A surface that mixes lysine and arginine with acidic side chains and exposed backbone poses a problem of placement: a partner must replace the water around each polar group it covers with a suitable charge or hydrogen bond. Such a site lies on sex-regulated protein janus-B (janB) of Drosophila pseudoobscura pseudoobscura, here the target of an antibody Fv. All complexes described are modeled, and all binding outcomes are predictions rather than measurements.

The target sequence: MKILNCFSLIGQCAKPILRTYTSPAADLLKLPRVDIKEGKLRYLLLSVYIHGETKHARTVVRGWNTDSHDDIYYKNVRAMEKLGLCTKCLGGGKMDNDESARKIKIHGSCKTFGAANHHKTKEILLSSSKYKNFNITVKK

The starting Fv: VH: EVQLVESGGGLVKPGGSLRLSCAASGFTFSDYSMSWVRQTPEKRLEWVAYISYGGSYTYFPDSVQGRFTISRDNAKNSLYLQMNSLRAEDTAVYYCARYEWGDWEAFDYWGQGTTVTVSS VL: DIVMTQTPLSLSVTPGQPASISCKSSQSLLDSDGKTYLNWYLQKPGQSPQLLIYEVSNRFSGVPDRFSGSGSGTDFTLKISRVEAEDVGVYYCWQGTHFPWTFGGGTKVEIK

Predicted structure:
Amino acid sequence: MKILNCFSLIGQCAKPILRTYTSPAADLLKLPRVDIKEGKLRYLLLSVYIHGETKHARTVVRGWNTDSHDDIYYKNVRAMEKLGLCTKCLGGGKMDNDESARKIKIHGSCKTFGAANHHKTKEILLSSSKYKNFNITVKK
Amino acid sequence: EVQLVESGGGLVKPGGSLRLSCAASGFTFSDYSMSWVRQTPEKRLEWVAYISYGGSYTYFPDSVQGRFTISRDNAKNSLYLQMNSLRAEDTAVYYCARYEWGDWEAFDYWGQGTTVTVSS
Amino acid sequence: DIVMTQTPLSLSVTPGQPASISCKSSQSLLDSDGKTYLNWYLQKPGQSPQLLIYEVSNRFSGVPDRFSGSGSGTDFTLKISRVEAEDVGVYYCWQGTHFPWTFGGGTKVEIK
């Protein structure tokens, strides 16, 4: 039985689990730090954690070809809740990912969540195996 | 000085094909995404193609999707538009345009255009 | 597709007098990033289009301060405080918030 209630208003997590063969702690450690598409993207910087255990939060980058930052947020919240994880948005922006040029440009903000720390986003991208050799620029 | 010079326009029959070229100078071509924008005889402007600065991805409106292909050769500072299955409504002046991304998003510099006429 | 409607279709202006052009979009142009990607372009006679205004109200480099843009949501205006002979041509609004990107139908400005 999973604990799926990261959106509980009073901090109550119900524990209805069929175990999916992993624990929330294991799922948090396996969570990709970077999940971005190619193209002109909206992106969010997210803090993901086990409910009530913010000391071990992981910061992740999520960038998708959608019409709204809110779409990215709610899709990720739903996915993390299935893993027993809670999500806090640390802000957002825009990203232009051209993988054949091995170049990523980052700027901007999200109206709902404010501007992300784009230099932190750059650090996370450069720490990943796929993007470690990319030219990543933060534009003003 | 930014310069964009289009070529390759002409008269073509419906169902035919034509390839347009755009020669770029005065800026680092590989730093900029590019577009084609056309102007109909009625003077309406229509965006018709977008290519990223490395060429990795492209966007098209439905009116030309599947018929037009955009490409670039960054070593030659050149942008191309391959137009297939041409229709009368594709008759237009075709502009090469530089797309700025960042603090503004705009077609900030345009070429002089090349004319494509599709008629029997 | 977002329809961009410009009014008037044409106007004749005595030199030195103001001009005002309206652009209305069929949907809000406010992006989830908090910006509104509404630009104005001018096509002078015999020339290609040129960028005047980006993001509603910001003048592009070299554009005289007699040009100003305003508006929000679906309603936008370009104003020329004192029309000069070099300002003749067709003015187009453009939206970059929604794919596919679309232009307005144009407003012809003439001197009379």
């Amino acid at each position: 039985m999973k604990i799926l209630n990261c959106f509980s208003l009073i901090g109550q997590c119900a524990k209805p689990i069929l175990r999916t063969y992993t624990s929330p702690a294991a799922d948090l450690l396996k969570l990709p730090r970077v999940d971005i598409k190619e193209g002109k993207l909206r992106y969010l910087l997210l803090s993901v954690y086990i409910h009530g255990e913010t000391k071990h939060a992981r910061t992740v980058v999520r960038g998708w070809n959608t019409d709204s930052h809110d779409d990215i947020y709610y899709k990720n919240v739903r996915a993390m809740e299935k893993l027993g994880l809670c999500t806090k948005c640390l802000g957002g922006g825009k990203m232009d990912n051209d993988e054949s040029a091995r170049k990523i440009k980052i700027h901007g903000s999200c109206k709902t969540f404010g501007a992300a720390n784009h230099h932190k986003t750059k650090e996370i991208l450069l720490s990943s195996s796929k993007y470690k050799n990319f030219n990543i620029t933060v534009k003003k | 000085e930014v310069q964009l010079v289009e070529s390759g326009g002409g008269l073509v029959k419906p169902g035919g094909s034509l390839r347009l070229s755009c020669a770029a100078s005065g800026f680092t071509f590989s730093d900029y995404s590019m577009s084609w924008v056309r102007q109909t005889p009625e003077k309406r402007l229509e965006w018709v193609a977008y290519i990223s600065y490395g060429g990795s991805y492209t966007y098209f409106p439905d009116s030309v999707q599947g018929r037009f292909t955009i490409s670039r050769d960054n070593a030659k500072n050149s942008l191309y538009l391959q137009m297939n299955s041409l229709r009368a409504e594709d008759t237009a002046v075709y502009y090469c345009a530089r797309y700025e991304w960042g603090d503004w998003e705009a077609f900030d510099y345009w070429g002089q255009g090349t004319t494509v006429t599709v008629s029997s | 597709d977002i329809v961009m409607t410009q009014t008037p279709l044409s106007l004749s202006v005595t030199p030195g007098q103001p001009a005002s052009i309206s652009c209305k979009s069929s949907q809000s142009l406010l992006d989830s990033d908090g910006k509104t990607y509404l630009n104005w372009y001018l096509q002078k006679p015999g020339q290609s289009p040129q960028l005047l205004i980006y993001e509603v109200s910001n003048r592009f480099s070299g554009v005289p301060d007699r040009f100003s843009g305003s508006g929000s949501g679906t309603d936008f205006t370009l104003k020329i405080s004192r029309v000069e002979a070099e300002d003749v041509g067709v003015y187009y609004c453009w939206q970059g918030t929604h794919f596919p990107w679309t232009f307005g139908g144009g407003t012809k400005v003439e001197i009379k």

Numbering is sequential along each chain. At the start, the VH loop from Ser52 to Tyr57 lies against target Asp96 and Asp98, and VH Trp101 rests across the strands bearing target Lys94 and Lys105. Carboxylates from both chains pair with the surrounding basic residues.

The first round puts tyrosine in place of VH Glu100, leucine in place of VH Trp104 and methionine in place of VL Trp94. The glutamate forms a salt bridge with target Lys139, while neither tryptophan touches the target steadily. Probably, these changes leave the binder holding the target more tightly, and the variant becomes the baseline. None of the new side chains makes a lasting contact. Elsewhere, VL Phe99 settles against target Lys40, while VL Leu30 and Tyr37 lose their contacts. The contacts do not readily explain the gain.

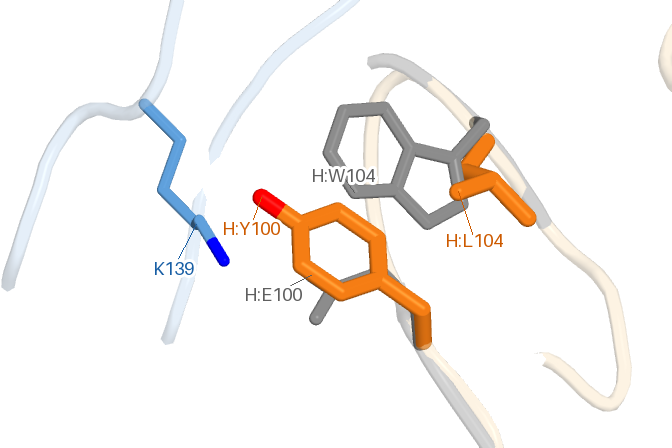
Tyrosine in place of VH Glu100 and leucine in place of VH Trp104, with target Lys139; old side chains are gray, new ones orange and target residues blue. Each close-up shows one of several predicted models, with close polar atoms joined by dashes; the text counts only contacts that most of the models share.

The second round puts asparagine in place of VH Ser56, which hydrogen-bonds to target Glu38, Asp98 and Ser100. The variant's affinity is estimated to be far lower than that of the baseline, and serine stays. The altered binder cannot be placed reliably on the target. A plausible reading is that this snug polar niche accepts a small hydroxyl but not a larger amide.

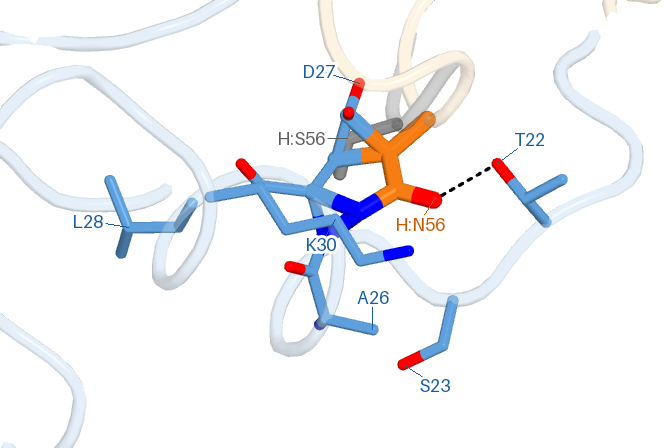
Asparagine in place of VH Ser56, with the old binder laid onto the new pose near target Thr22, Ser23, Ala26, Asp27, Leu28 and Lys30.

The third round puts glutamate in place of VH Tyr100, aspartate in place of VH Glu105 and isoleucine in place of VH Tyr109. Of these, only VH Glu105 engages the target, pairing with its Lys40. Per the model, the set probably does not alter affinity, and the baseline stands. The bridge to target Lys139 returns, while the aspartate, presumably too short, loses target Lys40. The two effects may cancel, or both may be small.

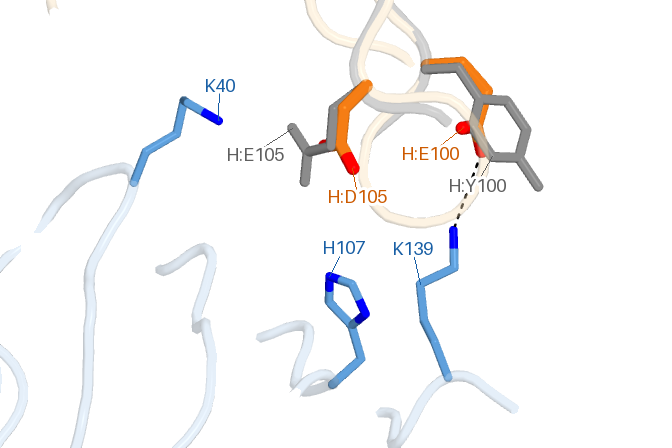
Aspartate in place of VH Glu105 and glutamate in place of VH Tyr100, with target Lys40, His107 and Lys139.

The fourth round changes two residues without steady target contacts: asparagine in place of VH Ser35 and glutamate in place of VH Tyr100. The predicted outcome for binding is no appreciable change, and neither is kept. Neither new residue holds a contact, so the bridge to target Lys139 appears unreliable. VH Trp101 gains contact with target Lys40 and VH Asp31 loses its hold on target Lys103 and Lys105, among other shifts that may offset one another.

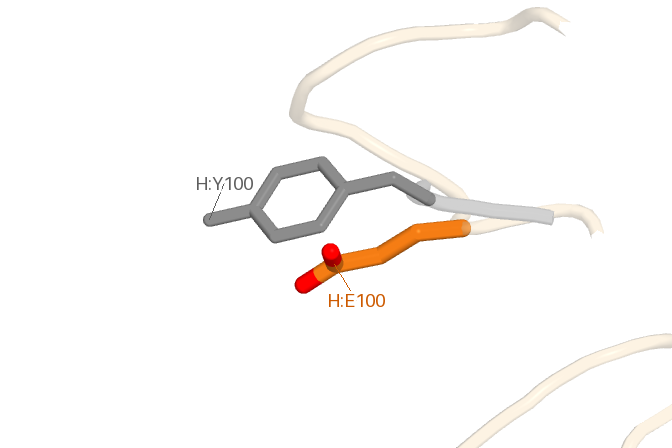
Glutamate in place of VH Tyr100, with no target residue near enough to be drawn.

The fifth round puts glutamate in place of VH Asp103, arginine in place of VL Lys35 and tyrosine in place of VL Phe99. The aspartate grazes target His107 and Lys140, the lysine has no steady partner, and the phenylalanine lies against target Lys40. The resulting complex is predicted to be tighter than with the baseline, and all three changes carry forward. The glutamate grazes the same residues, the arginine just reaches target His107, and the tyrosine only brushes target Lys40. Target Ser100 trades a hydrogen bond from VH Ser56 for one from the backbone of VH Gly54. These faint differences identify no clear cause.

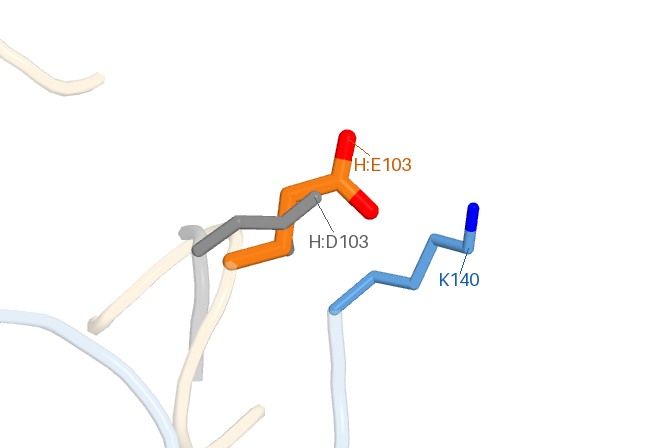
Glutamate in place of VH Asp103, with target Lys140.

The sixth round puts serine in place of VL Gly96, glutamate in place of VL Thr97 and arginine in place of VL His98. Only the threonine reaches the target, skimming its Arg42. With these changes, the binder likely ranks alongside the baseline in predicted binding, and the set is not adopted. The glutamate now pairs with target Arg42 and the arginine with target Asp67. Contacts around VH Ser56 rearrange and VH Tyr59 loses its hydrogen bond to target Lys40, which may offset the new salt bridges.

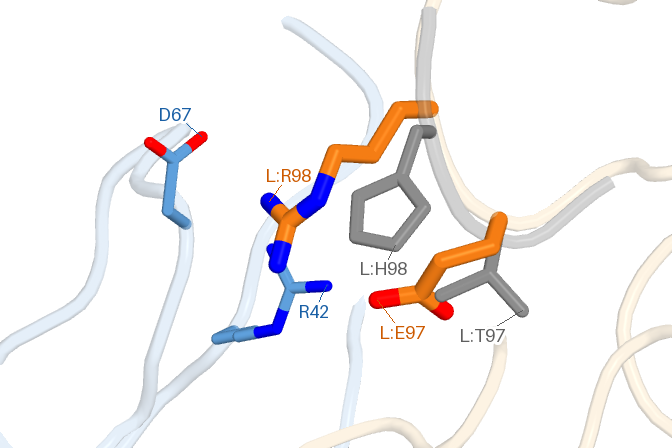
Glutamate in place of VL Thr97 and arginine in place of VL His98, with target Arg42 and Asp67.

The seventh round puts serine in place of VL Gly96 and arginine in place of VL His98, neither of which has a steady target contact. Probably, by the prediction, the pair leaves the binder holding slightly less tightly, and it is dropped. The serine finds no partner. The arginine hydrogen-bonds to the backbone of target Asp67 but sits near target Arg42, where repulsion may cost a little. VH Asp31 also loses its salt bridge.

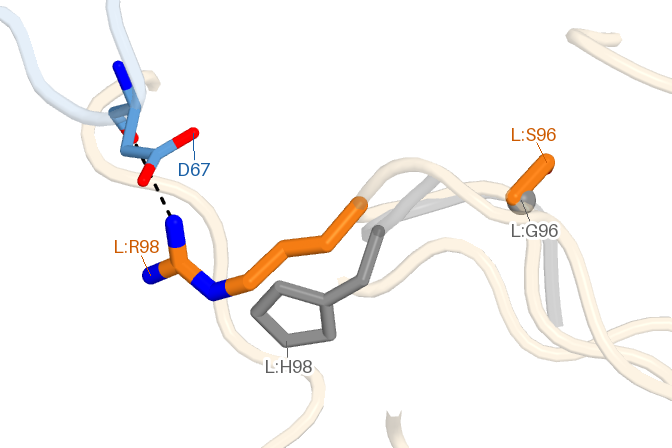
Arginine in place of VL His98 and serine in place of VL Gly96, with target Asp67.

The eighth round puts glutamate in place of VH Tyr100, lysine in place of VL Arg35 and aspartate in place of VL Gly96. Only the arginine touches the target, lightly, at its His107. This variant's affinity is estimated to be lower than that of the baseline, which is retained. No new residue makes a steady contact, and VH Tyr53 and Ser56 lose hydrogen bonds to target Asp96 and Asp98. An unpaired charge at VL position 96 could be responsible, but that change is not isolated.

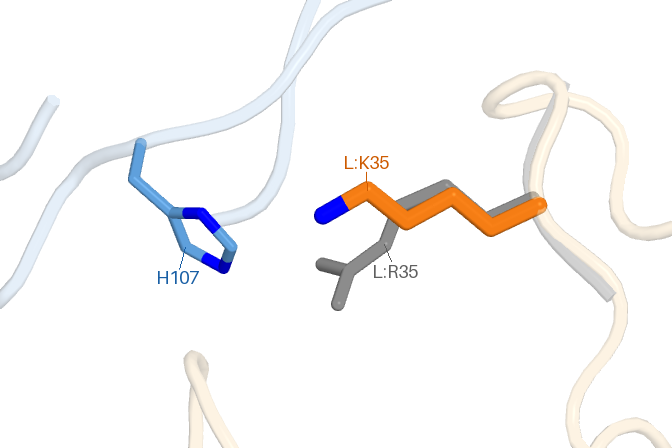
Lysine in place of VL Arg35, with target His107.

The ninth round puts serine in place of VL Gly96, which has no steady contact, and glutamate in place of VL Thr97, which skims target Arg42. Per the model, the pair probably boosts affinity, and it enters the baseline. The glutamate forms a salt bridge with target Arg42, which gives up its hydrogen bond to VL Ser32; the new serine has no target partner. The salt bridge is a likely contributor, since the same glutamate is all that separates the sixth variant from the slightly poorer seventh. The serine's share is unknown.

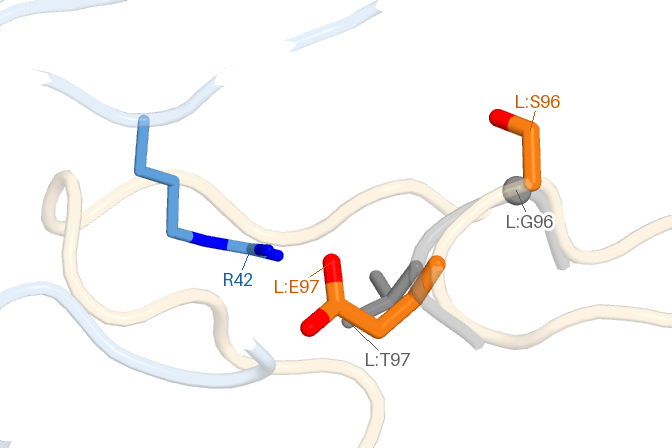
Glutamate in place of VL Thr97 and serine in place of VL Gly96, with target Arg42.

The tenth round makes three changes: glutamate in place of VH Tyr100, lysine in place of VL Arg35 and phenylalanine in place of VL Tyr99. The first old residue has no steady contact, and the others brush target His107 and Lys40, respectively. The computed outcome for binding is essentially no change, so the baseline holds. The glutamate pairs with target Lys139, the phenylalanine rests on target Lys40, and the lysine lacks a partner. Hydrogen bonds lost by VH Tyr53 and VL Tyr37 may balance the gains.

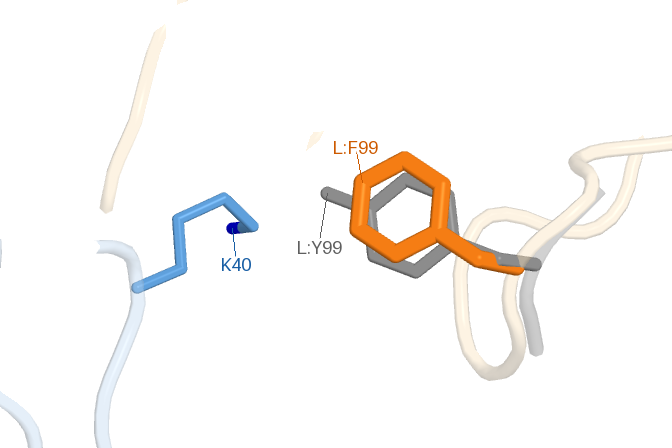
Phenylalanine in place of VL Tyr99, with target Lys40.

The eleventh round puts tyrosine in place of VL Gly34, which grazes target Lys111. The modeled complex is likely far looser than with the baseline, and glycine stays. No dependable binding arrangement emerges. The ring may not fit, or the loop may need glycine's backbone freedom to present VL Asp31, Ser32 and Asp33 to the target.

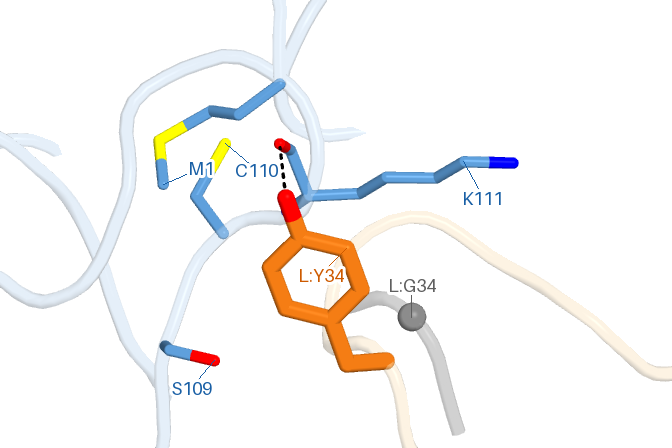
Tyrosine in place of VL Gly34, with target Met1, Ser109, Cys110 and Lys111.

The twelfth round puts aspartate in place of VH Ser30, which has no lasting target contact. With this change, the binder is expected to rank alongside the baseline, and serine is kept. The aspartate pairs with target Lys103. That lysine already has VH Asp31 as a partner, so another carboxylate may add little.

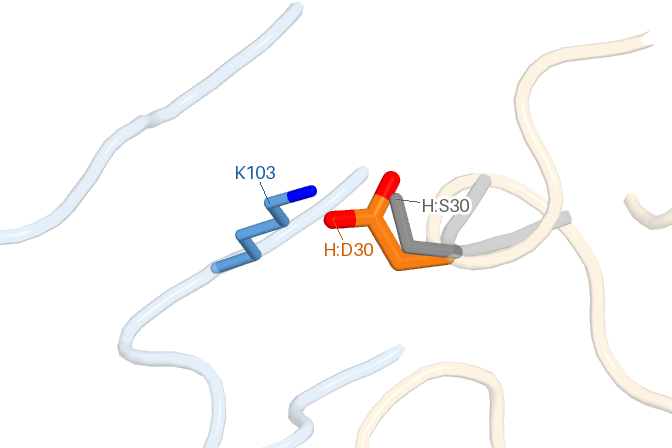
Aspartate in place of VH Ser30, with target Lys103.

The thirteenth round puts glutamate in place of VH Tyr100 and arginine in place of VL His98, both lacking steady contacts. Probably, the pair leaves modeled binding just as tight, and the baseline is unchanged. Salt bridges form to target Lys139 and Asp67, respectively, but the arginine again lies near target Arg42. Repulsion and the cost of shedding water may consume what the pairs provide.

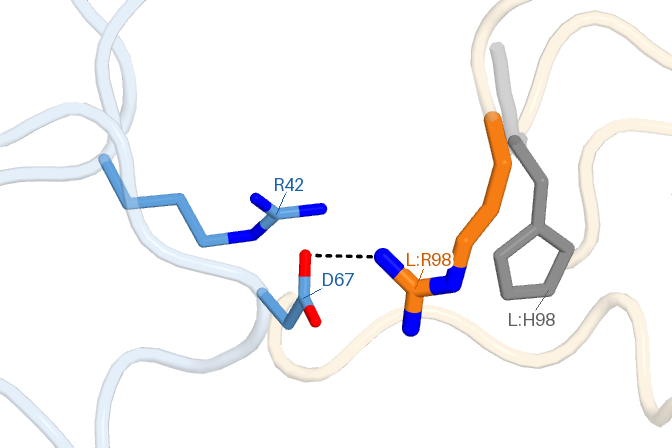
Arginine in place of VL His98, with target Arg42 and Asp67.

The fourteenth round puts only glutamate in place of VH Tyr100, which has no steady partner. Affinity is estimated to be close to that of the baseline, and tyrosine remains. The bridge to target Lys139 forms but seems to bring no net benefit. The first round's gain may therefore owe more to the tryptophan replacements, although the surrounding sequence has since changed.

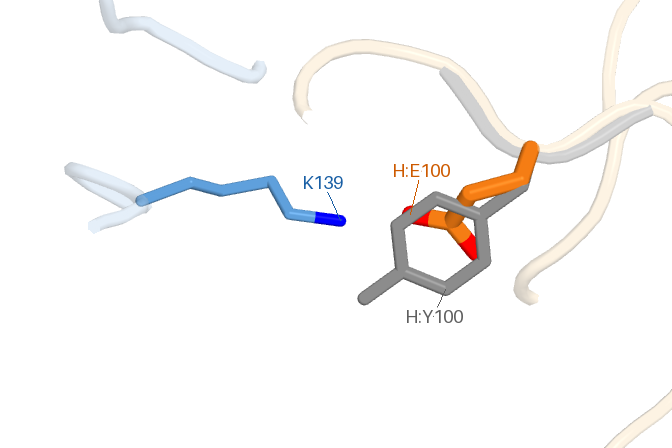
Glutamate in place of VH Tyr100, with target Lys139.

The best design is that of the ninth round, predicted to bind far better than the start, with a confidently modeled interface. It carries VH Tyr100, Glu103 and Leu104, and VL Arg35, Met94, Ser96, Glu97 and Tyr99.

Its sequence: VH: EVQLVESGGGLVKPGGSLRLSCAASGFTFSDYSMSWVRQTPEKRLEWVAYISYGGSYTYFPDSVQGRFTISRDNAKNSLYLQMNSLRAEDTAVYYCARYYWGELEAFDYWGQGTTVTVSS VL: DIVMTQTPLSLSVTPGQPASISCKSSQSLLDSDGRTYLNWYLQKPGQSPQLLIYEVSNRFSGVPDRFSGSGSGTDFTLKISRVEAEDVGVYYCMQSEHYPWTFGGGTKVEIK

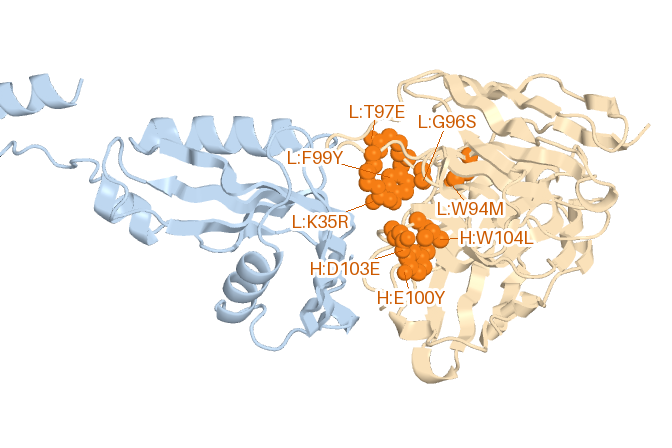
The whole final complex, with the target pale blue, the binder pale orange and the side chains that differ from the start as orange spheres.

The predictions favor a binder that lays aromatic side chains on this site and surrounds them with carboxylates. VH Tyr50, Tyr53, Tyr57 and Trp101 supply the packing, though none is varied here. VH Asp31 meets target Lys103, VH Glu105 meets target Lys40, and VL Asp31, Asp33 and Glu97 address target Arg42 and Lys94. Small residues are favored within the contact loops, serine at VH 56 and glycine at VL 34, where the larger replacements tried are the costliest changes. Aspartate at VL 96 is suspect, and arginine at VL 98 offers no predicted advantage. Extra salt bridges from VH 30 or VH 100 leave predicted affinity about level, so a new ion pair is not in itself a reason to keep a change.